Substitutions in a minibinder against a Dictyobacter peptidase C51 domain-containing protein

Target sequence, possibly a single domain of the protein: MGNGAEWVGGAASNGWITSSEPNPYGPSIIVLQPYTQGASAYGHVGVVESGVSAASANANGVSVSNMNWNGGVGVISYWTFHPGAGVTFIWHP

Starting binder, 86 residues: MKTILKEYILKNKKEVKQEVKDAIKEFFKSGKELAAFLFYDKDGKPVGFIIADKDKNLSIFSKDNPPRTFLFDDKDFDDIEKFLED

Predicted starting complex, target first:
Amino acid sequence: MGNGAEWVGGAASNGWITSSEPNPYGPSIIVLQPYTQGASAYGHVGVVESGVSAASANANGVSVSNMNWNGGVGVISYWTFHPGAGVTFIWHP
Amino acid sequence: MKTILKEYILKNKKEVKQEVKDAIKEFFKSGKELAAFLFYDKDGKPVGFIIADKDKNLSIFSKDNPPRTFLFDDKDFDDIEKFLED
């Protein structure tokens, strides 16, 4: 099992915003807990490259740039993830 | 592009340490807003990640805890080096 929940808690206690919705005004980190939306037993970390409103994220999902996700090693690939259980977004104010 | 995403396989730790230090310096010079540096062991298991923003807020997250966050300067490379060794 990955340390996703622990990493989210660590981010919050170290001054990063943690939220169930992406940053509406700029980029954010997305963390998926193990087995969430196709993540492995280790979970997953990716990047939301620009701001997304909560309404759009909830309706359409968020486009995330990823390593080691459906694109092969060393290649950034894009995949749509949705806010929900096991999904946390992280950015700095 | 406003972000950086990079991954590192900890097969050759000395080479990875230098690559990571260089990538962090490059990020801070780039004007980009957010970076994630992801670390995996030789078996593909994630062992940690570093996140940073343009104002030099940088946090190192590892499976060995506790998480650490500090403003980045040249002395912070010692902490990154310890993370990659431990």

The target site comprised helical Trp7, Gly10 and Ala11, strand residues including Ile29, Val45, Val47 and Met67, and loop residues including Asn14, Trp16, Pro27, Tyr42 and His92. The binder met it mainly with its strands. All structures and binding outcomes below were predicted computationally, not measured. Substitutions always refer to the binder, and each variant was built on and compared with the baseline, the best design to that point.

(1) The variant combined p.Leu38Trp, p.Pro46Ile, p.Ala52Ile and p.Phe61Gln. Strand residues Leu38, Ala52 and Phe61 had respectively touched target Val45, grazed target Trp16 and covered target Trp7 and Ala11; loop residue Pro46 had met target Tyr42. The predicted call was far worse. No reliable pose emerged. Added bulk or the lost aromatic ring may have contributed.

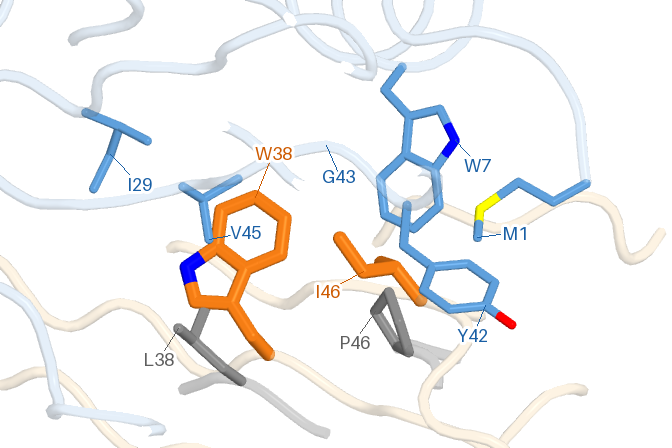
Binder p.Pro46Ile and p.Leu38Trp near target Trp7, Tyr42 and Val45, with old side chains gray, new ones orange and target residues blue. Each close-up shows one of several predicted models, with close polar atoms joined by dashes; the text counts only contacts that most of the models share.

(2) Four strand positions changed: p.Glu7Asp, p.Phe49Leu, p.Ile51Leu and p.Thr69Ser. Glu7 had touched target Met67 and hydrogen-bonded to target Asn68. Phe49 had contacted target Trp7 and Val45, Ile51 target Trp16 and Ile29, and Thr69 had hydrogen-bonded to target Asn14. Next to the baseline, this variant was predicted to bind better, and all four substitutions were retained. Asp7 kept only target Met67 and Leu49 only target Trp7, while Leu51 and Ser69 preserved their partners. Binder Pro46 gained target Trp7, and binder Lys63 target Met1. Smaller side chains may have let the sheet settle closer, although none could be credited individually.

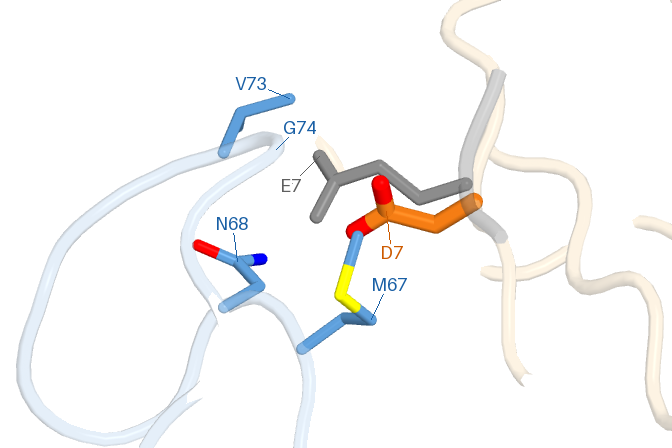
Binder p.Glu7Asp beside target Met67 and Asn68.

(3) The substitutions were p.Thr3Arg, p.Ala36Ile, p.Lys45Phe and p.Leu49Phe. On the strands, Thr3 had rested against target Pro27, Val47 and Glu49, Ala36 had grazed target Ile29, and Leu49 had met target Trp7. Loop residue Lys45 had touched target Tyr42. The set was flagged for a large predicted affinity loss. Its placement was uncertain. Crowding was plausible, although the starting design had accommodated Phe49.

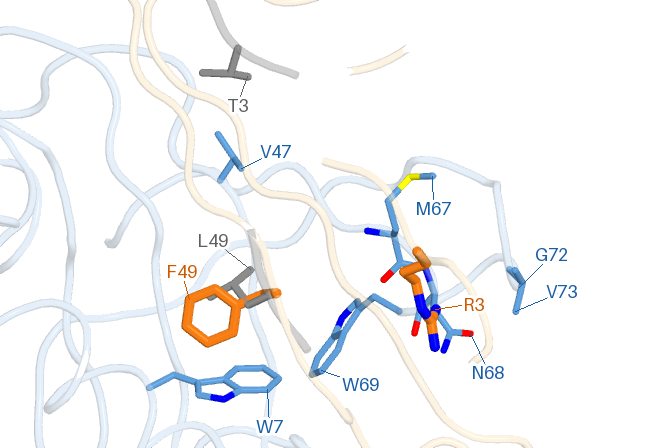
Binder p.Thr3Arg and p.Leu49Phe, overlaid on the earlier pose, with target Trp7, Val47 and Met67.

(4) The variant carried only p.Leu38Gln, in the second strand, where leucine had touched target Val45. The modeled complex suggested tighter binding, and Gln38 joined the baseline. It maintained that contact, while binder Pro46 lost target Trp7. Glutamine offers both a nonpolar stem and a hydrogen-bonding tip, which may have suited a partly polar environment.

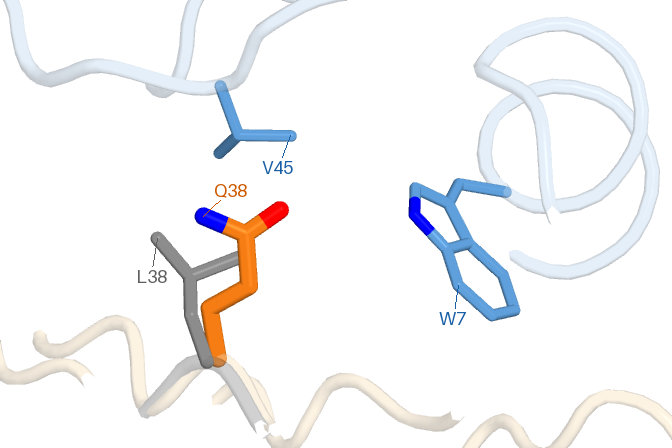
Binder p.Leu38Gln beside target Trp7 and Val45.

(5) This variant paired p.Asp7Asn with p.Ser62Thr. In the current baseline, Asp7 touched target Met67 and hydrogen-bonded to target Asn68; Ser62, in the fourth strand, grazed target Trp7. The computed verdict was destabilizing for binding. Asn7 bonded instead to the target Met67 backbone, and Thr62 remained peripheral. Binder Thr3 gained a hydrogen bond to target Glu49, and binder Ile9 reached target Trp69. These gains apparently did not offset the lost charge or added branching.

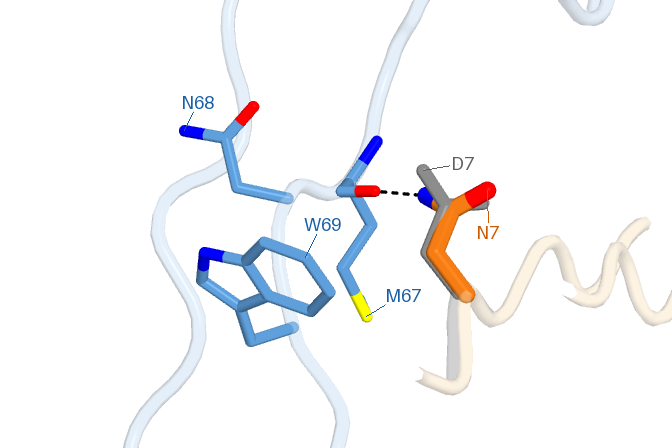
Binder p.Asp7Asn beside target Met67, Asn68 and Trp69.

(6) The set comprised p.Leu34Phe, p.Pro46His, p.Leu49Trp and p.Ser69Leu. Leu34, in the second strand, had nestled among target Trp16, Pro27, Ser28 and Ile29. Pro46 had touched target Tyr42, Leu49 target Trp7, and Ser69 had hydrogen-bonded to target Asn14. The variant was predicted to be a much poorer binder. It could not be placed confidently. Larger rings may have obstructed packing, and leucine lacks serine's hydrogen-bonding hydroxyl.

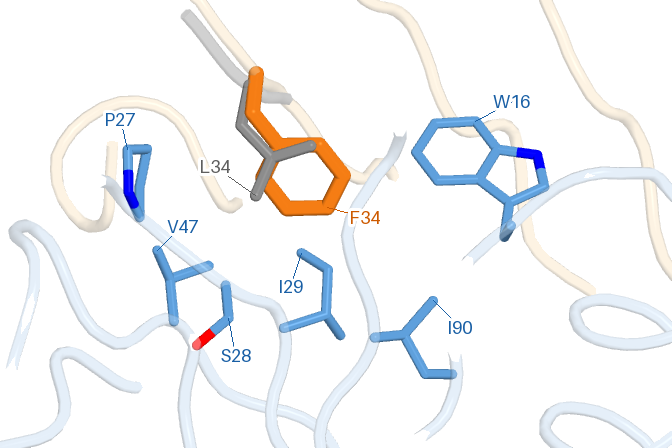
Binder p.Leu34Phe, overlaid on the earlier pose, among target Trp16, Pro27, Ser28 and Ile29.

(7) The variant introduced p.Leu5Glu, p.Lys45Pro, p.Ala52Pro and p.Pro67Leu. Leu5, in the first strand, had lain against target Val47, Asn66 and Met67. Ala52 had grazed target Trp16, while loop residues Lys45 and Pro67 had touched target Tyr42 and Asn14, respectively. The prediction was far worse, with no dependable pose. A charge facing a largely nonpolar patch and a proline interrupting a strand's backbone hydrogen bonds were both plausible causes.

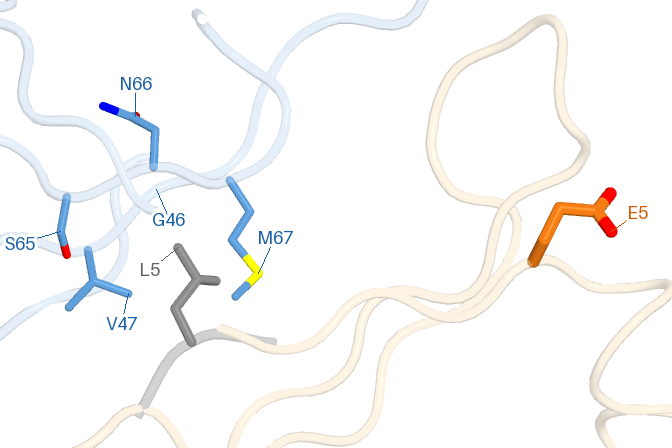
Binder p.Leu5Glu, overlaid on the earlier pose, near target Val47, Asn66 and Met67.

(8) Here p.Leu5Lys accompanied p.Leu51Ile. Leu5 had contacted target Val47, Asn66 and Met67, and Leu51 target Trp16 and Ile29. Relative to the baseline, predicted binding was much weaker. Ile51 kept its partners, but Lys5 made no persistent contact. Binder Thr3 lost target Val47, Asp7 its bond to target Asn68, and Ser59 its packing against target Trp16. Lysine, poorly suited to a nonpolar patch, was the likelier cause, though it was not tested alone.

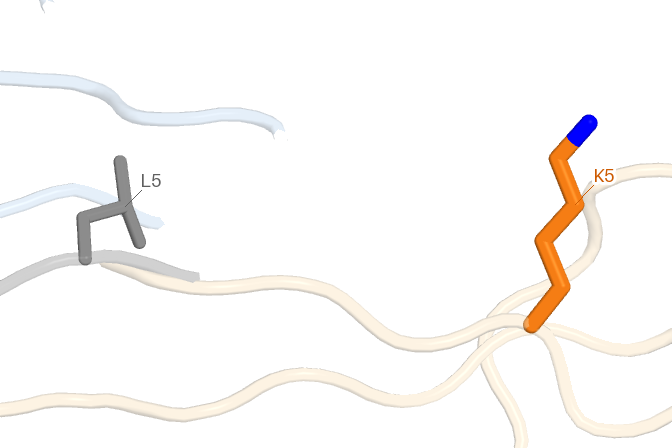
Binder p.Leu5Lys, with the old binder overlaid on the new pose and no target residue near enough to draw.

(9) The substitutions were p.Leu5Ile, p.Ala36Gly, p.Leu49Val and p.Lys63Arg. Leu5 had met target Val47, Asn66 and Met67, Ala36 had grazed target Ile29, Leu49 had touched target Trp7, and loop residue Lys63 target Met1. The flag was a large expected drop in affinity. Ile5 exchanged target Asn66 for Gly46, Gly36 and Val49 kept their neighbors, and Arg63 only brushed target Met1. Binder Asp7 lost its bond to target Asn68. Altered side-chain shape or a strand loosened by glycine may have been responsible.

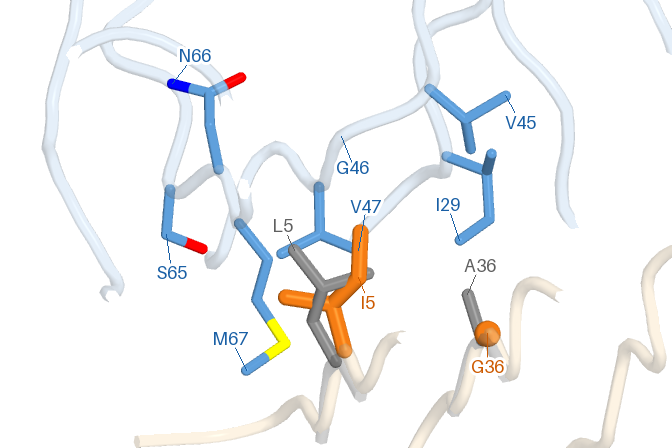
Binder p.Leu5Ile and p.Ala36Gly near target Ile29, Val47 and Met67.

(10) The variant combined p.Thr3Val, p.Lys6Ala, p.Asp7Tyr and p.Gln38Glu. Thr3 had touched target Pro27, Val47 and Glu49, Lys6 had grazed target Met67, Asp7 had engaged target Met67 and Asn68, and Gln38 target Val45. The modeled complex suggested looser binding. Tyr7 spread across target Met67, Asn68 and Val73 without the hydrogen bond; the others kept their contacts. Lost polar interactions or the new charge at position 38 could have explained the decline.

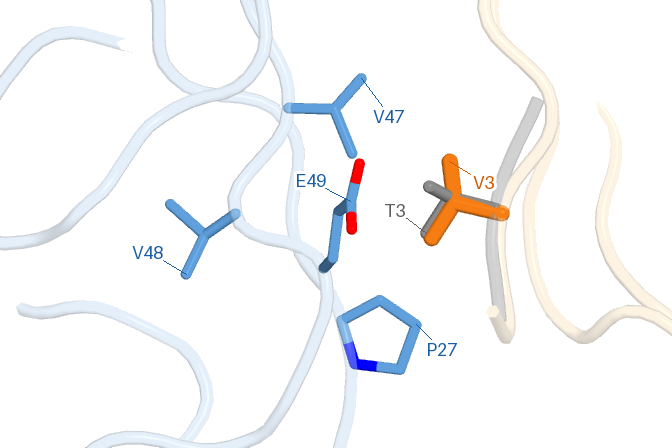
Binder p.Thr3Val beside target Pro27, Val47 and Glu49.

(11) This variant paired p.Ala36Leu with p.Leu49Asp. Ala36 had only brushed target Ile29, while Leu49 had rested on target Trp7. The pair was predicted to destabilize binding. Leu36 reached target Trp7, Ile29, Val45 and Val47, and Asp49 hydrogen-bonded to target Trp7. The binder's first strand gained contacts, but Asp7 lost its bond to target Asn68, Gln38 left target Val45, and Ser59 stopped packing against target Trp16. Burying a carboxylate or displacing neighbors may have outweighed the added packing.

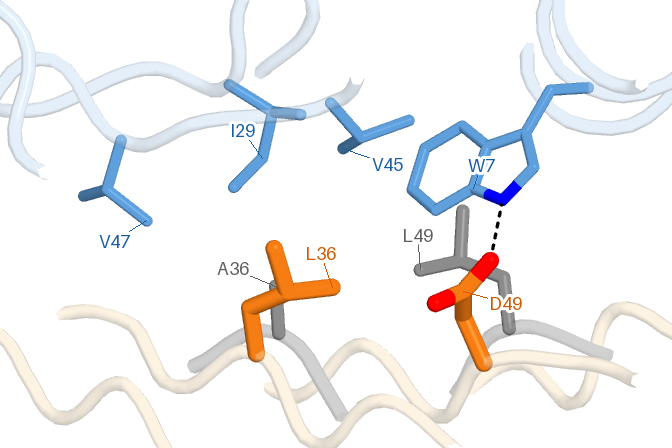
Binder p.Ala36Leu and p.Leu49Asp with target Trp7, Ile29, Val45 and Val47.

(12) The substitutions were p.Arg68Glu, in the fifth strand, and p.Glu81Asp, in the second helix. Neither original residue had contacted the target consistently. The variant was predicted to be a better binder and became the baseline. Neither replacement made a lasting contact, so the interface did not explain the gain. A more negative net charge or an effect on the fold remained possible.

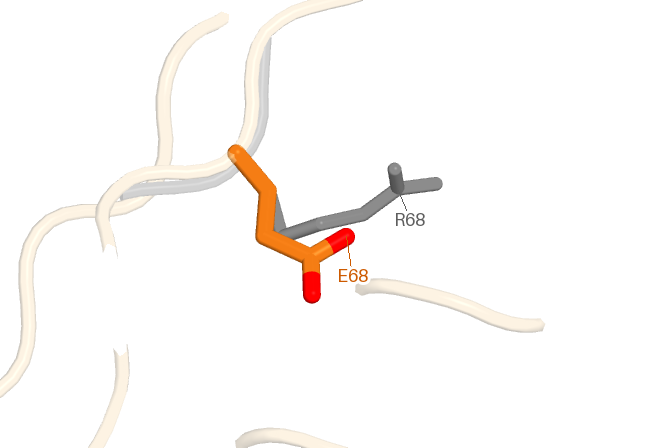
Binder p.Arg68Glu, with no target residue near enough to draw.

(13) The variant carried p.Pro46Glu and p.Asp53Glu. Pro46 had touched target Asn3 and Tyr42, and Asp53, in the third strand, target Trp16 and His92. The computed call was far worse. The binder shifted: Glu46 met target Trp7 instead, Glu53 only skimmed the former partners, and binder Lys2, Thr3 and Glu33 all left target Pro27. A more flexible loop or the longer acid may have disturbed the alignment.

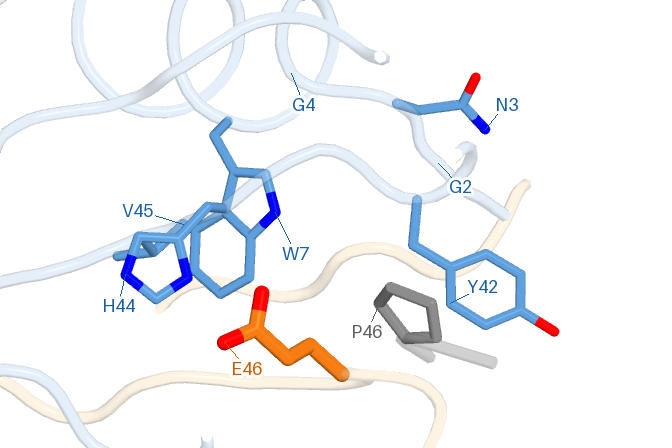
Binder p.Pro46Glu near target Asn3, Trp7 and Tyr42.

(14) The sole substitution was p.Lys2Asn, in the amino-terminal loop, where lysine had lain against target Pro27. Compared with the baseline, the variant was predicted to bind far worse. Asn2 lost that contact and only grazed target Glu49. Lysine's long aliphatic chain probably suited the proline ring better, and its charge may have helped near the glutamate.

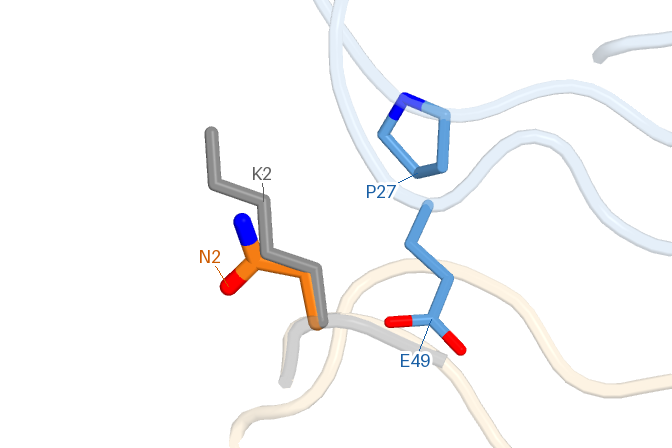
Binder p.Lys2Asn beside target Pro27 and Glu49.

(15) The variant carried p.Val20Ile, in the first helix, where valine had made no sustained target contact. It was flagged for a large predicted affinity loss. Ile20 also stayed off the target. Binder Gln38 and Asn57 gained hydrogen bonds to target Trp7 and His92, respectively, but Lys2 left target Pro27, Asp53 left target His92, and Ser69 lost its bond to target Asn14. The extra carbon may have altered the binder's internal packing.

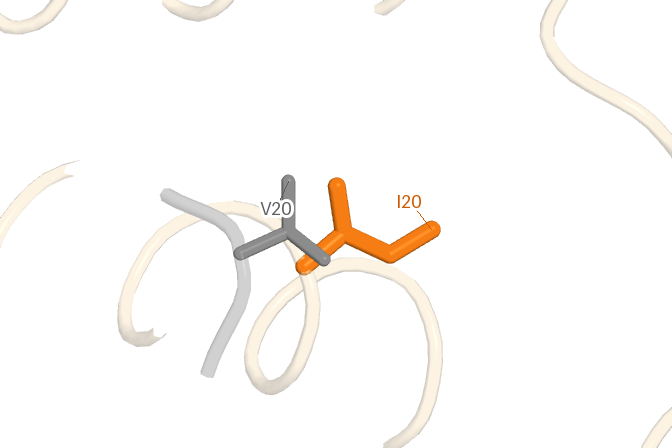
Binder p.Val20Ile, with no target residue within drawing range.

(16) Here p.Lys6Arg accompanied p.Ala52Leu. Lys6 had grazed target Met67, and Ala52 target Trp16. The modeled complex suggested weaker binding. Both replacements remained marginal to the interface, and binder Phe61 gained target Asn14. The contacts did not account for the decline.

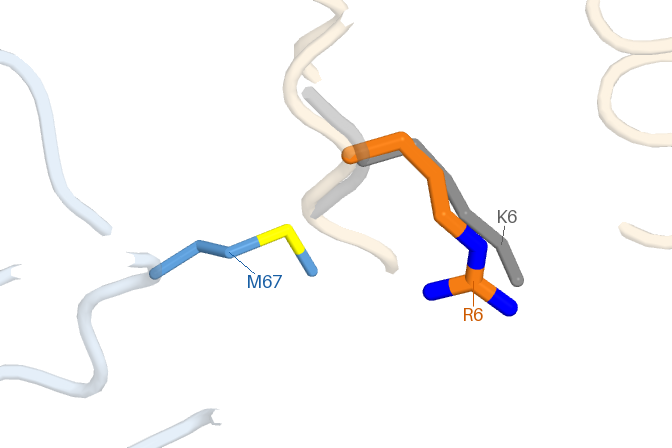
Binder p.Lys6Arg beside target Met67.

(17) The variant carried p.Leu34Phe alone. Leu34 had fitted among target Trp16, Pro27, Ser28 and Ile29. The predicted verdict was strongly destabilizing for binding. Phe34 lost target Ser28 but kept the other partners, suggesting that a rigid ring fitted this recess less well than leucine.

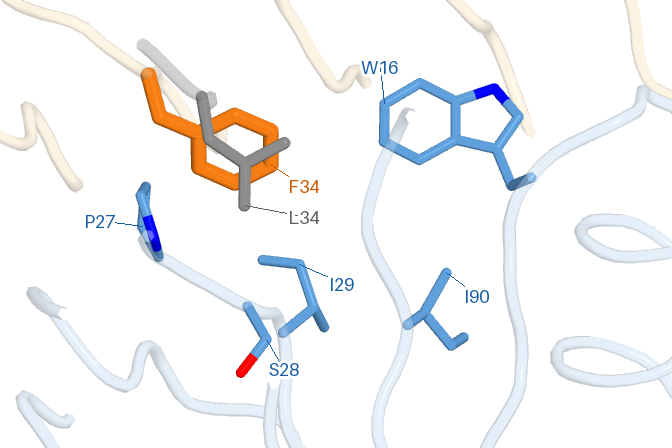
Binder p.Leu34Phe among target Trp16, Pro27, Ser28 and Ile29.

The best design was variant 12, which carried p.Glu7Asp, p.Leu38Gln, p.Phe49Leu, p.Ile51Leu, p.Arg68Glu, p.Thr69Ser and p.Glu81Asp. It was predicted to bind far better than the starting design, with a confidently modeled interface.

Final binder sequence: MKTILKDYILKNKKEVKQEVKDAIKEFFKSGKELAAFQFYDKDGKPVGLILADKDKNLSIFSKDNPPESFLFDDKDFDDIDKFLED

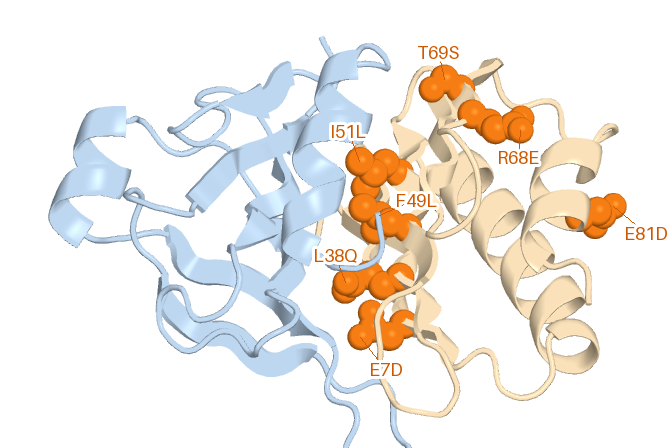
The final complex, with the target pale blue, the binder pale orange and side chains differing from the start as orange spheres.

Overall, the predictions favored medium-sized nonpolar side chains on the binder's sheet: Leu5 against target Val47 and Met67, Leu34 among target Trp16, Pro27 and Ile29, Leu49 on target Trp7, and Leu51 on target Trp16 and Ile29. Binder Phe61 covered the target helix at Trp7, Gly10 and Ala11, and Pro46 met target Tyr42.

Around these, the favored binder residues were polar. Lys2 and Thr3 lay against target Pro27, Asp7 against target Met67, and Asp53 against target His92. Gln38 hydrogen-bonded to the target Val45 backbone in the final model, Ser59 to target Trp16, and Ser69 to target Asn14.

Single substitutions gave the firmest guidance: the predictions favored glutamine over leucine at binder position 38 and disfavored asparagine at 2, isoleucine at 20 and phenylalanine at 34. Combined substitutions argued, less directly, against charge at binder positions 5 and 49, added bulk at 36 and 52, and replacing Pro46. Extra contacts alone did not ensure better predicted binding.